# Variants of a minibinder against D-alanine–D-alanine ligase

The target was D-alanine–D-alanine ligase, modelled with this sequence: MEPRESGKQRVAVLFGGQSTEHEVSLRSSMNVIRAIDRQKYDLTLIGVDKHGRWTLCDEQDYLLNADNPAAIRLAPARCYLAVVPGQSGAQLIDAANGQPFPSIDVAFSVLHGASGEDGSVQGLLRVLNIPYAGPDVLGSAVCMDKDMTKRVLRDAGVPVTPSVTLLRTGDAAPDVDAIIGQLGLPLFIKPASQGSSVGVSKVTDRAGFAAALALAFRYDAKVLVEQGISGREIETAVLGNDSPEVSVCGEILANDEFYAYDTKYLKGAQAGLVIPAALPAPIADALRQMAREAYLALGCSVMARVDFFLTDQGQILLNEVNTLPGFTSISMYPKLWEASGLDYPALVDRLIVLARASARQNAEIR

The starting design was a 79-residue minibinder: MYIVLLKPRGSSKWRIAAVKTREEAEEFAREHPGESFIFNVSDPDERKELLEKAGEYFGLREEEAADVLFRLFLRLRQR

This is the structural model for those sequences.
Amino acid sequence: MEPRESGKQRVAVLFGGQSTEHEVSLRSSMNVIRAIDRQKYDLTLIGVDKHGRWTLCDEQDYLLNADNPAAIRLAPARCYLAVVPGQSGAQLIDAANGQPFPSIDVAFSVLHGASGEDGSVQGLLRVLNIPYAGPDVLGSAVCMDKDMTKRVLRDAGVPVTPSVTLLRTGDAAPDVDAIIGQLGLPLFIKPASQGSSVGVSKVTDRAGFAAALALAFRYDAKVLVEQGISGREIETAVLGNDSPEVSVCGEILANDEFYAYDTKYLKGAQAGLVIPAALPAPIADALRQMAREAYLALGCSVMARVDFFLTDQGQILLNEVNTLPGFTSISMYPKLWEASGLDYPALVDRLIVLARASARQNAEIR
Amino acid sequence: MYIVLLKPRGSSKWRIAAVKTREEAEEFAREHPGESFIFNVSDPDERKELLEKAGEYFGLREEEAADVLFRLFLRLRQR
Repeated sequence: MEPRESGKQRVAVLFGGQSTEHEVSLRSSMNVIRAIDRQKYDLTLIGVDKHGRWTLCDEQDYLLNADNPAAIRLAPARCYLAVVPGQSGAQLIDAANGQPFPSIDVAFSVLHGASGEDGSVQGLLRVLNIPYAGPDVLGSAVCMDKDMTKRVLRDAGVPVTPSVTLLRTGDAAPDVDAIIGQLGLPLFIKPASQGSSVGVSKVTDRAGFAAALALAFRYDAKVLVEQGISGREIETAVLGNDSPEVSVCGEILANDEFYAYDTKYLKGAQAGLVIPAALPAPIADALRQMAREAYLALGCSVMARVDFFLTDQGQILLNEVNTLPGFTSISMYPKLWEASGLDYPALVDRLIVLARASARQNAEIR
Repeated sequence: MYIVLLKPRGSSKWRIAAVKTREEAEEFAREHPGESFIFNVSDPDERKELLEKAGEYFGLREEEAADVLFRLFLRLRQR
């Protein structure tokens, strides 16, 4: 039996970071901090600046220009943090004077992008004995690498978008005609381990292939060439450890330059989202089952968002798994849970509870 | 950043787009016939009006409208 805690559990909320998603991370933090039940939890706010430095923040004044996307930033640092591995408490100290801060019981991170989603922060937290609200080192790393995700899912029998993986391995040139013959046109060429649309190009003819490939290789030594899929983009939210729950399905409205709402017909519709997705029940059930299978096969825990294509012919193809989805007021993951009957504060609390349960199970095995 | 709110002719939907300059916003509105408004997000008064109209046209709470602007800013910066 684990000892009872003598007071409120302390949640560290991590936000900001070095990635191009720094500003969205700051907005996510505002929503998460507002939603955390202060009768159950005390907070430690950790702002990570654009150089990767960890700073201690005060909820009252940690953001400048919070309502302006072009100008939002962390307030000037008042205290830089250092970490102390191997201690059961006081994992964080003041870098300037060595004074310890209160022990952290669980971390809730909204550090989107490379270091925050690829296992790096997860590994650091694990070394510090801090439970993390999300998939651990392996699950995070595998899901970040689109090639490794597809390899694991193919082995598990989960249909994925057809692709060819290319490595920057010296002077060997790819057989472009063979790739086009295999996958058809259009193609998408993308870095294996970049989030969002960084380095992604659509290739509509053979002439555009080389430039698209060169661009993608600027961001990663491993690049995927994916078949262009005609159809609908469907997303699901997964929540849990051994027996994960899956939300209702949502749909992303594909638009290169617009988010669209139909305010006449969809009460509560959000920019670029339709929740629940308009799907026949057997298709929705199949998507939700495939999401559960993929989540478990990839070693995920606590949370993930699973993204699909639904082709014009009714085929379901898994596109990617996002282990740290957005938590802004308009982000798909919380909206999917809201539509499934779990509101934002309850979701945040559930994630914290799952993080601690996962860590206890892992500690018992070891 | 400039925001164009647009209701294309023949559509029941409002749409929202982000561009870098006012000239681009004006061209965008001309290329998409319909009812449109252009806002400079850097101007506090125009930003306030934008958030109010986004709330009205898209059924968004103020914080949700603000988060839409941040998502559009991210997409615009990535292009």

The site combined a helical surface of the ligase, carrying E23, V24, R27 and R34, with several loops. One target loop presented D67, N68, P69, A70 and I72, another T328, S329 and I330, and a third the aromatic residues F258, Y259 and Y261. The starting binder met this surface mainly through its third helix, with additional contacts from helix 2, strand 2 and a loop. Both chains had an aspartate at position 67, so the two need to be kept apart.

All the structures and changes in binding described here were computed, and none was measured. Each variant was built on the current lead, initially the starting design, and compared with it.

## 1. R61Q/E64D

The binder was modified through R61Q/E64D, and its predicted affinity fell sharply. Binder E64, in helix 3, had rested against target S329 and I330, with a backbone hydrogen bond to S329 and a salt bridge to K335. Binder R61, in the preceding loop, had only grazed S329.

The variant could not be placed reliably on the target. Aspartate keeps the charge of glutamate but is one methylene shorter, so lost reach was a plausible cause, although the two mutations were not separated. The starting design remained the lead.

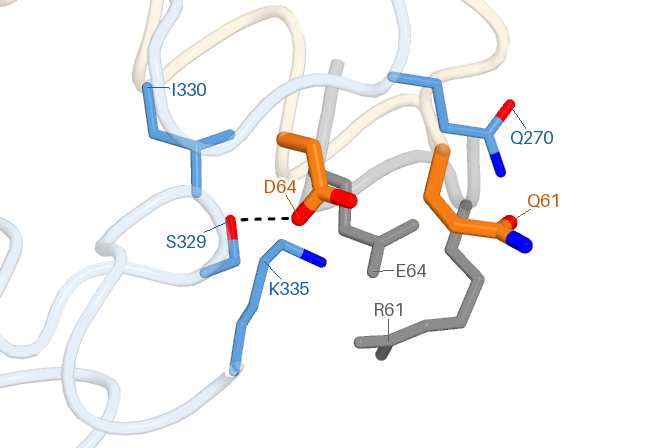
Binder mutations R61Q/E64D with target Q270, S329, I330 and K335, showing old side chains in gray, new ones in orange and target residues in blue. These views use one predicted model apiece and draw its polar contacts as dashes; the description keeps to bonds found in a majority of the models.

## 2. R47L/F70D

Predicted affinity for the R47L/F70D variant went down steeply. Binder F70, in helix 3, had nestled among target E23, R27, D67, N68, P69 and I72. Binder R47, in helix 2, had formed a salt bridge with target D67 and leaned on N68.

No dependable bound arrangement emerged, and the pair was dropped. A carboxylate at position 70 would probably be costly to bury beside target E23 and D67, but leucine also removed the charge at 47, so either change could have contributed.

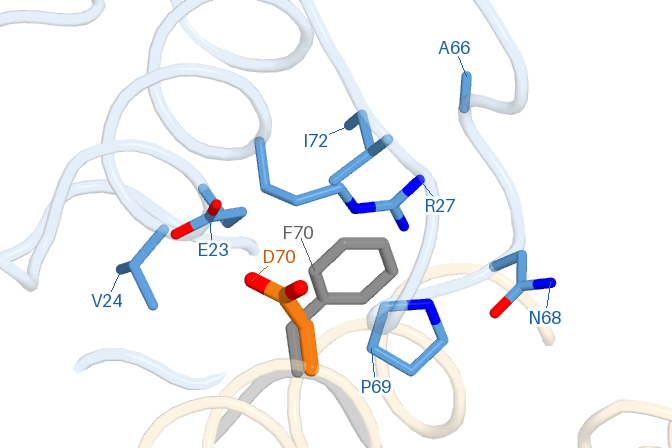
F70D, with the variant laid onto the earlier design's pose, among target E23, V24, R27, N68, P69 and I72.

## 3. F73H

When F73H was applied, binding was predicted to weaken. Binder F73, about a helical turn beyond F70, had covered target P69 and A70. The histidine variant gave no trustworthy complex and was set aside. Proline and alanine offer nonpolar side chains, which presumably suited a phenyl ring better than the smaller, more polar imidazole.

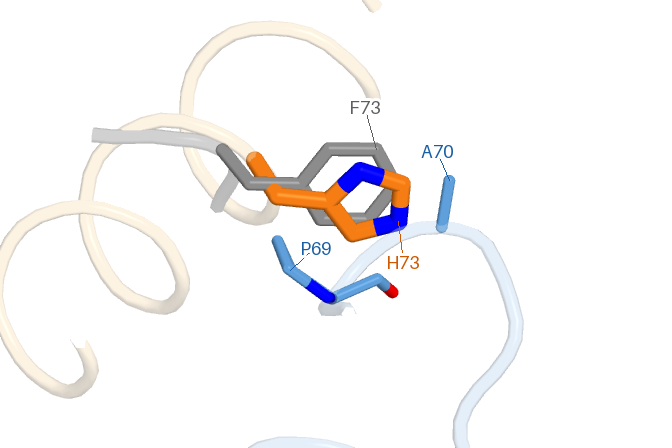
F73H beside target P69 and A70.

## 4. F28K/F70L

When F28K/F70L was introduced into the current lead, modelled binding was greatly weakened. Binder F28, in helix 1, had made no persistent contact with the target, whereas F70 had bridged the target's helix and its P69 loop.

The variant's position on the ligase was uncertain, and it was not kept. Leucine is hydrophobic but may have filled the space less well than a flat ring. Lysine at 28 might separately have disturbed the binder's own fold.

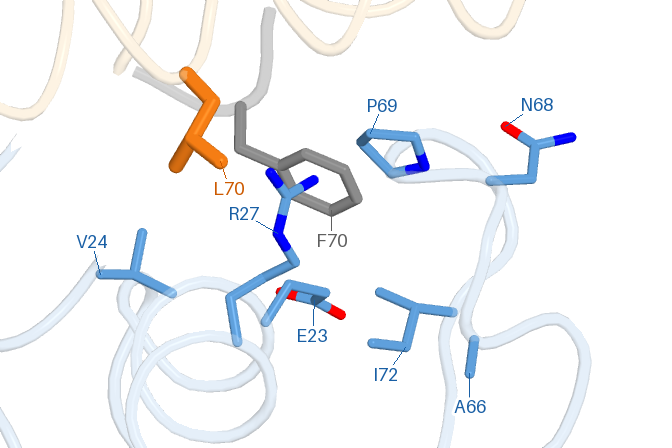
F70L among target E23, V24, R27, N68, P69 and I72.

## 5. F28L/F70H

Through F28L/F70H, the binder lost much of its computed affinity. Again there was no reliable complex from which to read new contacts. This time binder position 28 stayed hydrophobic and position 70 kept a ring, though a polar one. Histidine may have been a poor partner for target P69 and I72, but a cost from replacing F28 could not be excluded. The lead was unchanged.

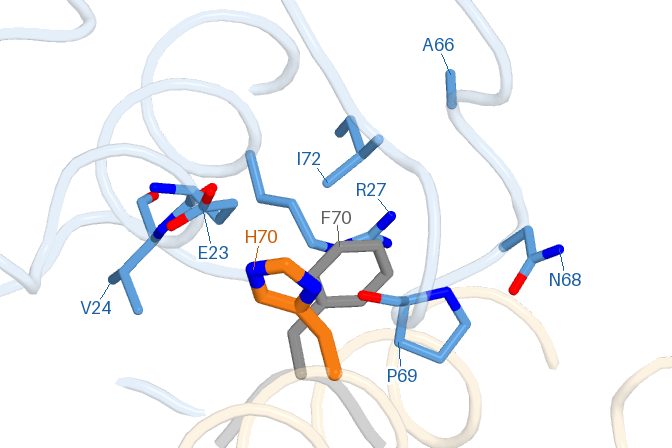
F70H with target E23, R27, A66, P69 and I72.

## 6. R47Y

Predicted affinity for the R47Y variant went up. Arginine's salt bridge to target D67 gave way to a hydrogen bond with that residue's backbone, and the tyrosine lay along target D67, N68 and P69. Broader coverage of this loop was apparently worth more than the charge pair.

Elsewhere, binder V41 gained a backbone hydrogen bond to target N68, binder F70 reached target V24, and binder Q78 hydrogen-bonded to target T20. The salt bridge between binder E64 and target K335 disappeared, suggesting that it was dispensable. This variant became the current lead.

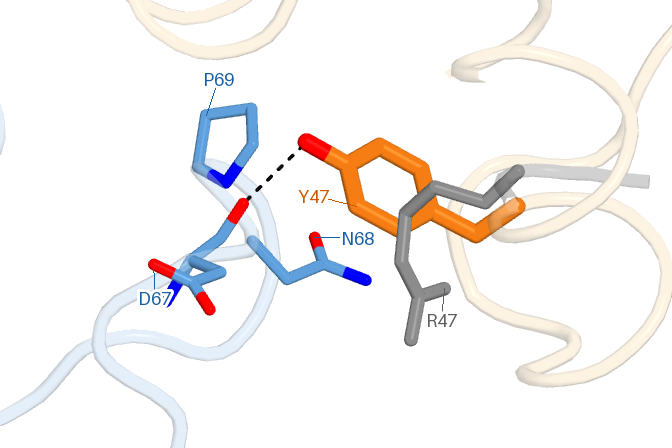
R47Y alongside target D67, N68 and P69.

## 7. A66I/R75Q

With A66I/R75Q applied, the hold on the target was expected to strengthen. Both positions lay in binder helix 3. A66 had scarcely reached target R27 and D67, while the larger isoleucine settled against that aspartate. Binder R75 had brushed target S197 and K267, and glutamine made no lasting contact.

On strand 2, binder R15 also gained a salt bridge to target D256 and contact with Y259. Filling a gap at 66 seemed a reasonable explanation, but neither mutation was tested alone. Both were carried forward with R47Y.

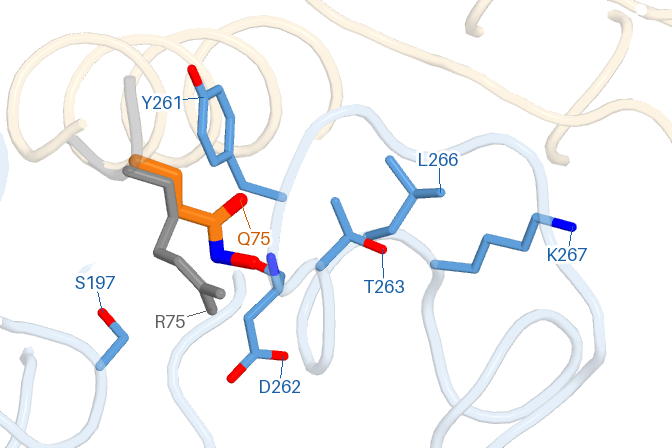
R75Q with target S197, Y261, D262, L266 and K267.

## 8. R61F/F70Q

Introducing R61F/F70Q into the current lead severely weakened predicted binding. Glutamine at binder position 70 still touched target E23, V24 and P69, but lost the ring's contacts with R27, D67, N68 and I72. Phenylalanine at binder position 61 found no stable partner, where arginine had skimmed target S329.

Binder F73 also lost contact with target E23. A new hydrogen bond from binder E31 to target Y261, and contact between binder I66 and target R27, evidently did not compensate. The thinner packing at 70 was the likelier cause, though it was not isolated. Neither mutation was retained.

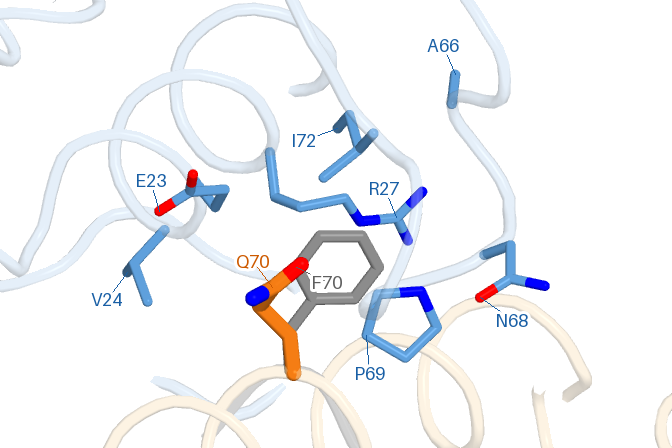
F70Q among target E23, V24, R27, N68, P69 and I72.

## 9. I16V/R61H

The binder was altered through I16V/R61H, and its computed affinity held roughly steady. In strand 2, binder I16 had only lightly touched target F258 and Y259 in the current lead, and valine sat more firmly against F258. Histidine at 61 gave up the marginal contact with target S329, while binder E62 came near the similarly charged target D67. These small changes may have cancelled or simply mattered little. The lead stayed as it was.

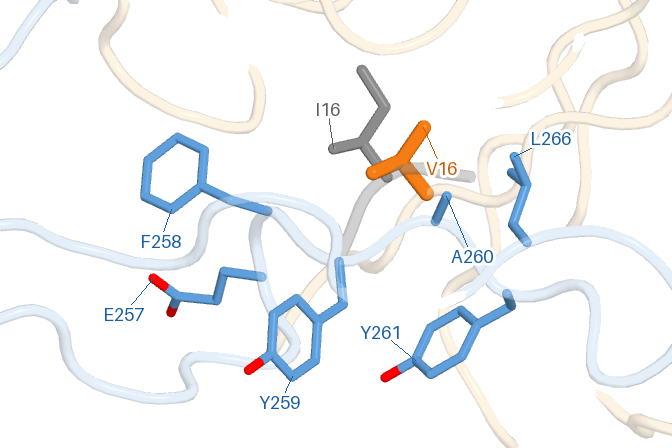
I16V beside target E257, F258, Y259 and Y261.

## 10. W14F/L69K

Predicted affinity for the W14F/L69K variant dropped a long way. Binder W14 was a loop residue with no consistent target contact, and L69, in helix 3, had rested on target P69.

The variant had no convincing placement and was discarded. Lysine would have brought charge to a nonpolar contact, which could explain the loss, although shrinking the tryptophan might also have affected the binder's structure.

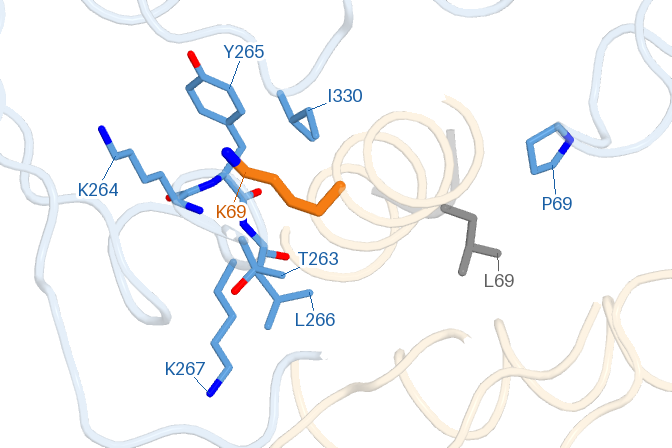
L69K, with the variant laid onto the earlier design's pose, shown with target P69, K264, Y265, L266 and I330.

## 11. L60T/V68L

When L60T/V68L was applied, binding was predicted to persist about unchanged. Binder loop position 60 had no regular target contact with either side chain. In helix 3, V68 had pressed against target I330, whereas leucine only grazed I330 and A271.

The binder shifted on the target, bringing its I66 against target R27 and its E62 near target D67, while its R15 left target Y259. That adjustment may have accommodated the longer side chain without a net benefit. The pair was not adopted.

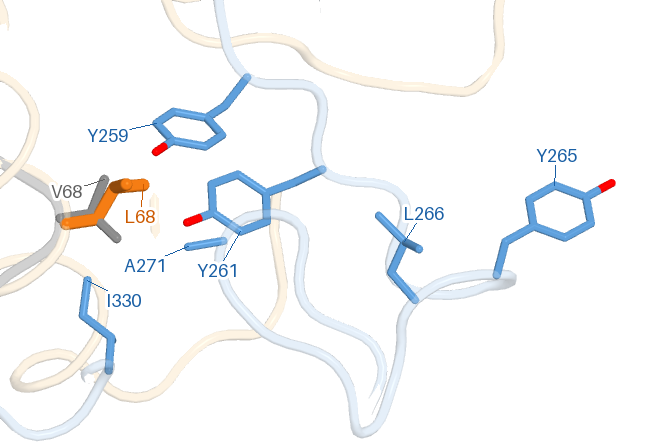
V68L with target Y259, Y265, A271 and I330.

## 12. R77K/R79Q

When R77K/R79Q was introduced into the current lead, modelled binding improved. Lysine at 77, late in binder helix 3, preserved arginine's salt bridge to target E23 and remained near the like charge of target K50. It added packing against target T20 and a hydrogen bond to its backbone. The binder's terminal residue 79 traded faint contacts with target Y261 and D262 for equally faint ones with K264, Y265 and L266.

Binder V41 and I66 gained contacts with target P69 and R27, respectively, although binder E62 approached target D67. Lysine may have fitted better beside T20, but the gain belonged to the pair, and both entered the lead.

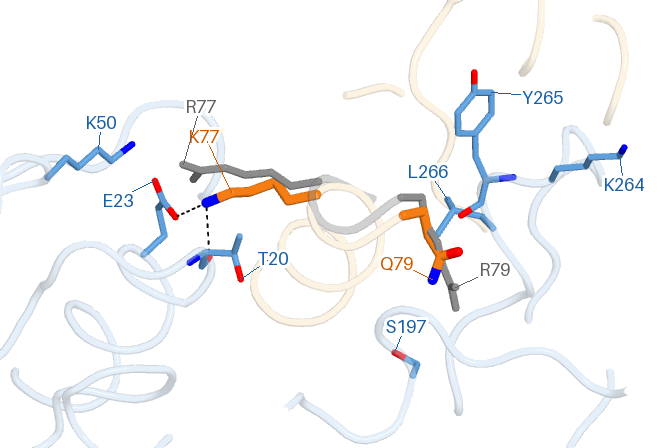
R77K/R79Q with target T20, E23, K50, K264, Y265 and L266.

## 13. F70Y/K77R

The binder was changed through F70Y/K77R, and its predicted affinity fell. Tyrosine retained most of the phenylalanine's contacts and hydrogen-bonded to the backbone of target A66, but no longer lay against target D67. Arginine at 77 kept the salt bridge to target E23 and lost both interactions with T20.

Binder V41 and Y47 also came away from target P69, and binder R71 from target I330. The added hydroxyl may have nudged the interface out of register, though the reversion at 77 could also account for the decline. The lead was retained.

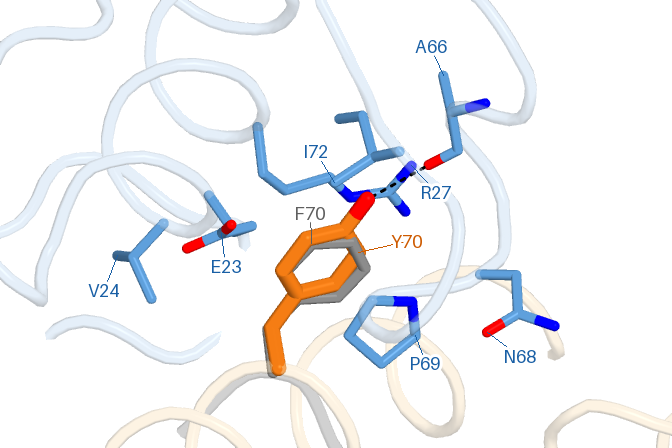
F70Y among target E23, V24, R27, A66, N68, P69 and I72.

## The best design and what the target favored

The best design was variant 12, which carried R47Y/A66I/R75Q/R77K/R79Q and was predicted to bind far better than the start, with a confidently modelled interface.

Its sequence was: MYIVLLKPRGSSKWRIAAVKTREEAEEFAREHPGESFIFNVSDPDEYKELLEKAGEYFGLREEEAIDVLFRLFLQLKQQ

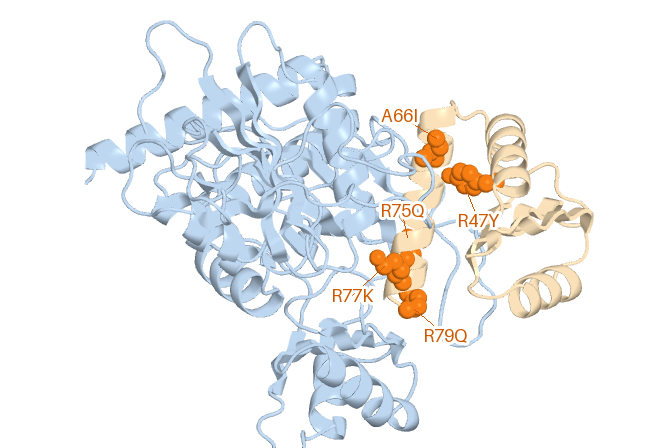
The whole final complex, with the target in pale blue, the binder in pale orange and side chains that differ from the start as orange spheres.

The predictions favored aromatic and aliphatic side chains around the target's P69 loop: binder Y47, L69, F70 and F73, supported by V41 and I66. Single mutations supported tyrosine over arginine at 47 and phenylalanine over histidine at 73. Every variant that replaced F70 fared worse, although each carried a second mutation.

Polar contacts flanked this patch. Binder E63 paired with target R34, and binder D67 paired with target R27 while hydrogen-bonding to S329, though neither acid was varied. Binder E64, V68 and R71 covered target I330. At the other end of the helix, the favored design used K77 against target E23 and T20, with neutral glutamines at 75 and 79. Binder positions 16, 60, 61 and 68 tolerated some change without a predicted gain.

On balance, the predictions favored keeping phenylalanine at binder positions 70 and 73, tyrosine at 47 and lysine at 77. They argued against histidine at 73 and, with the uncertainty of paired mutations, against polar or smaller residues at 70, a positive charge at 69 and a shorter acid at 64.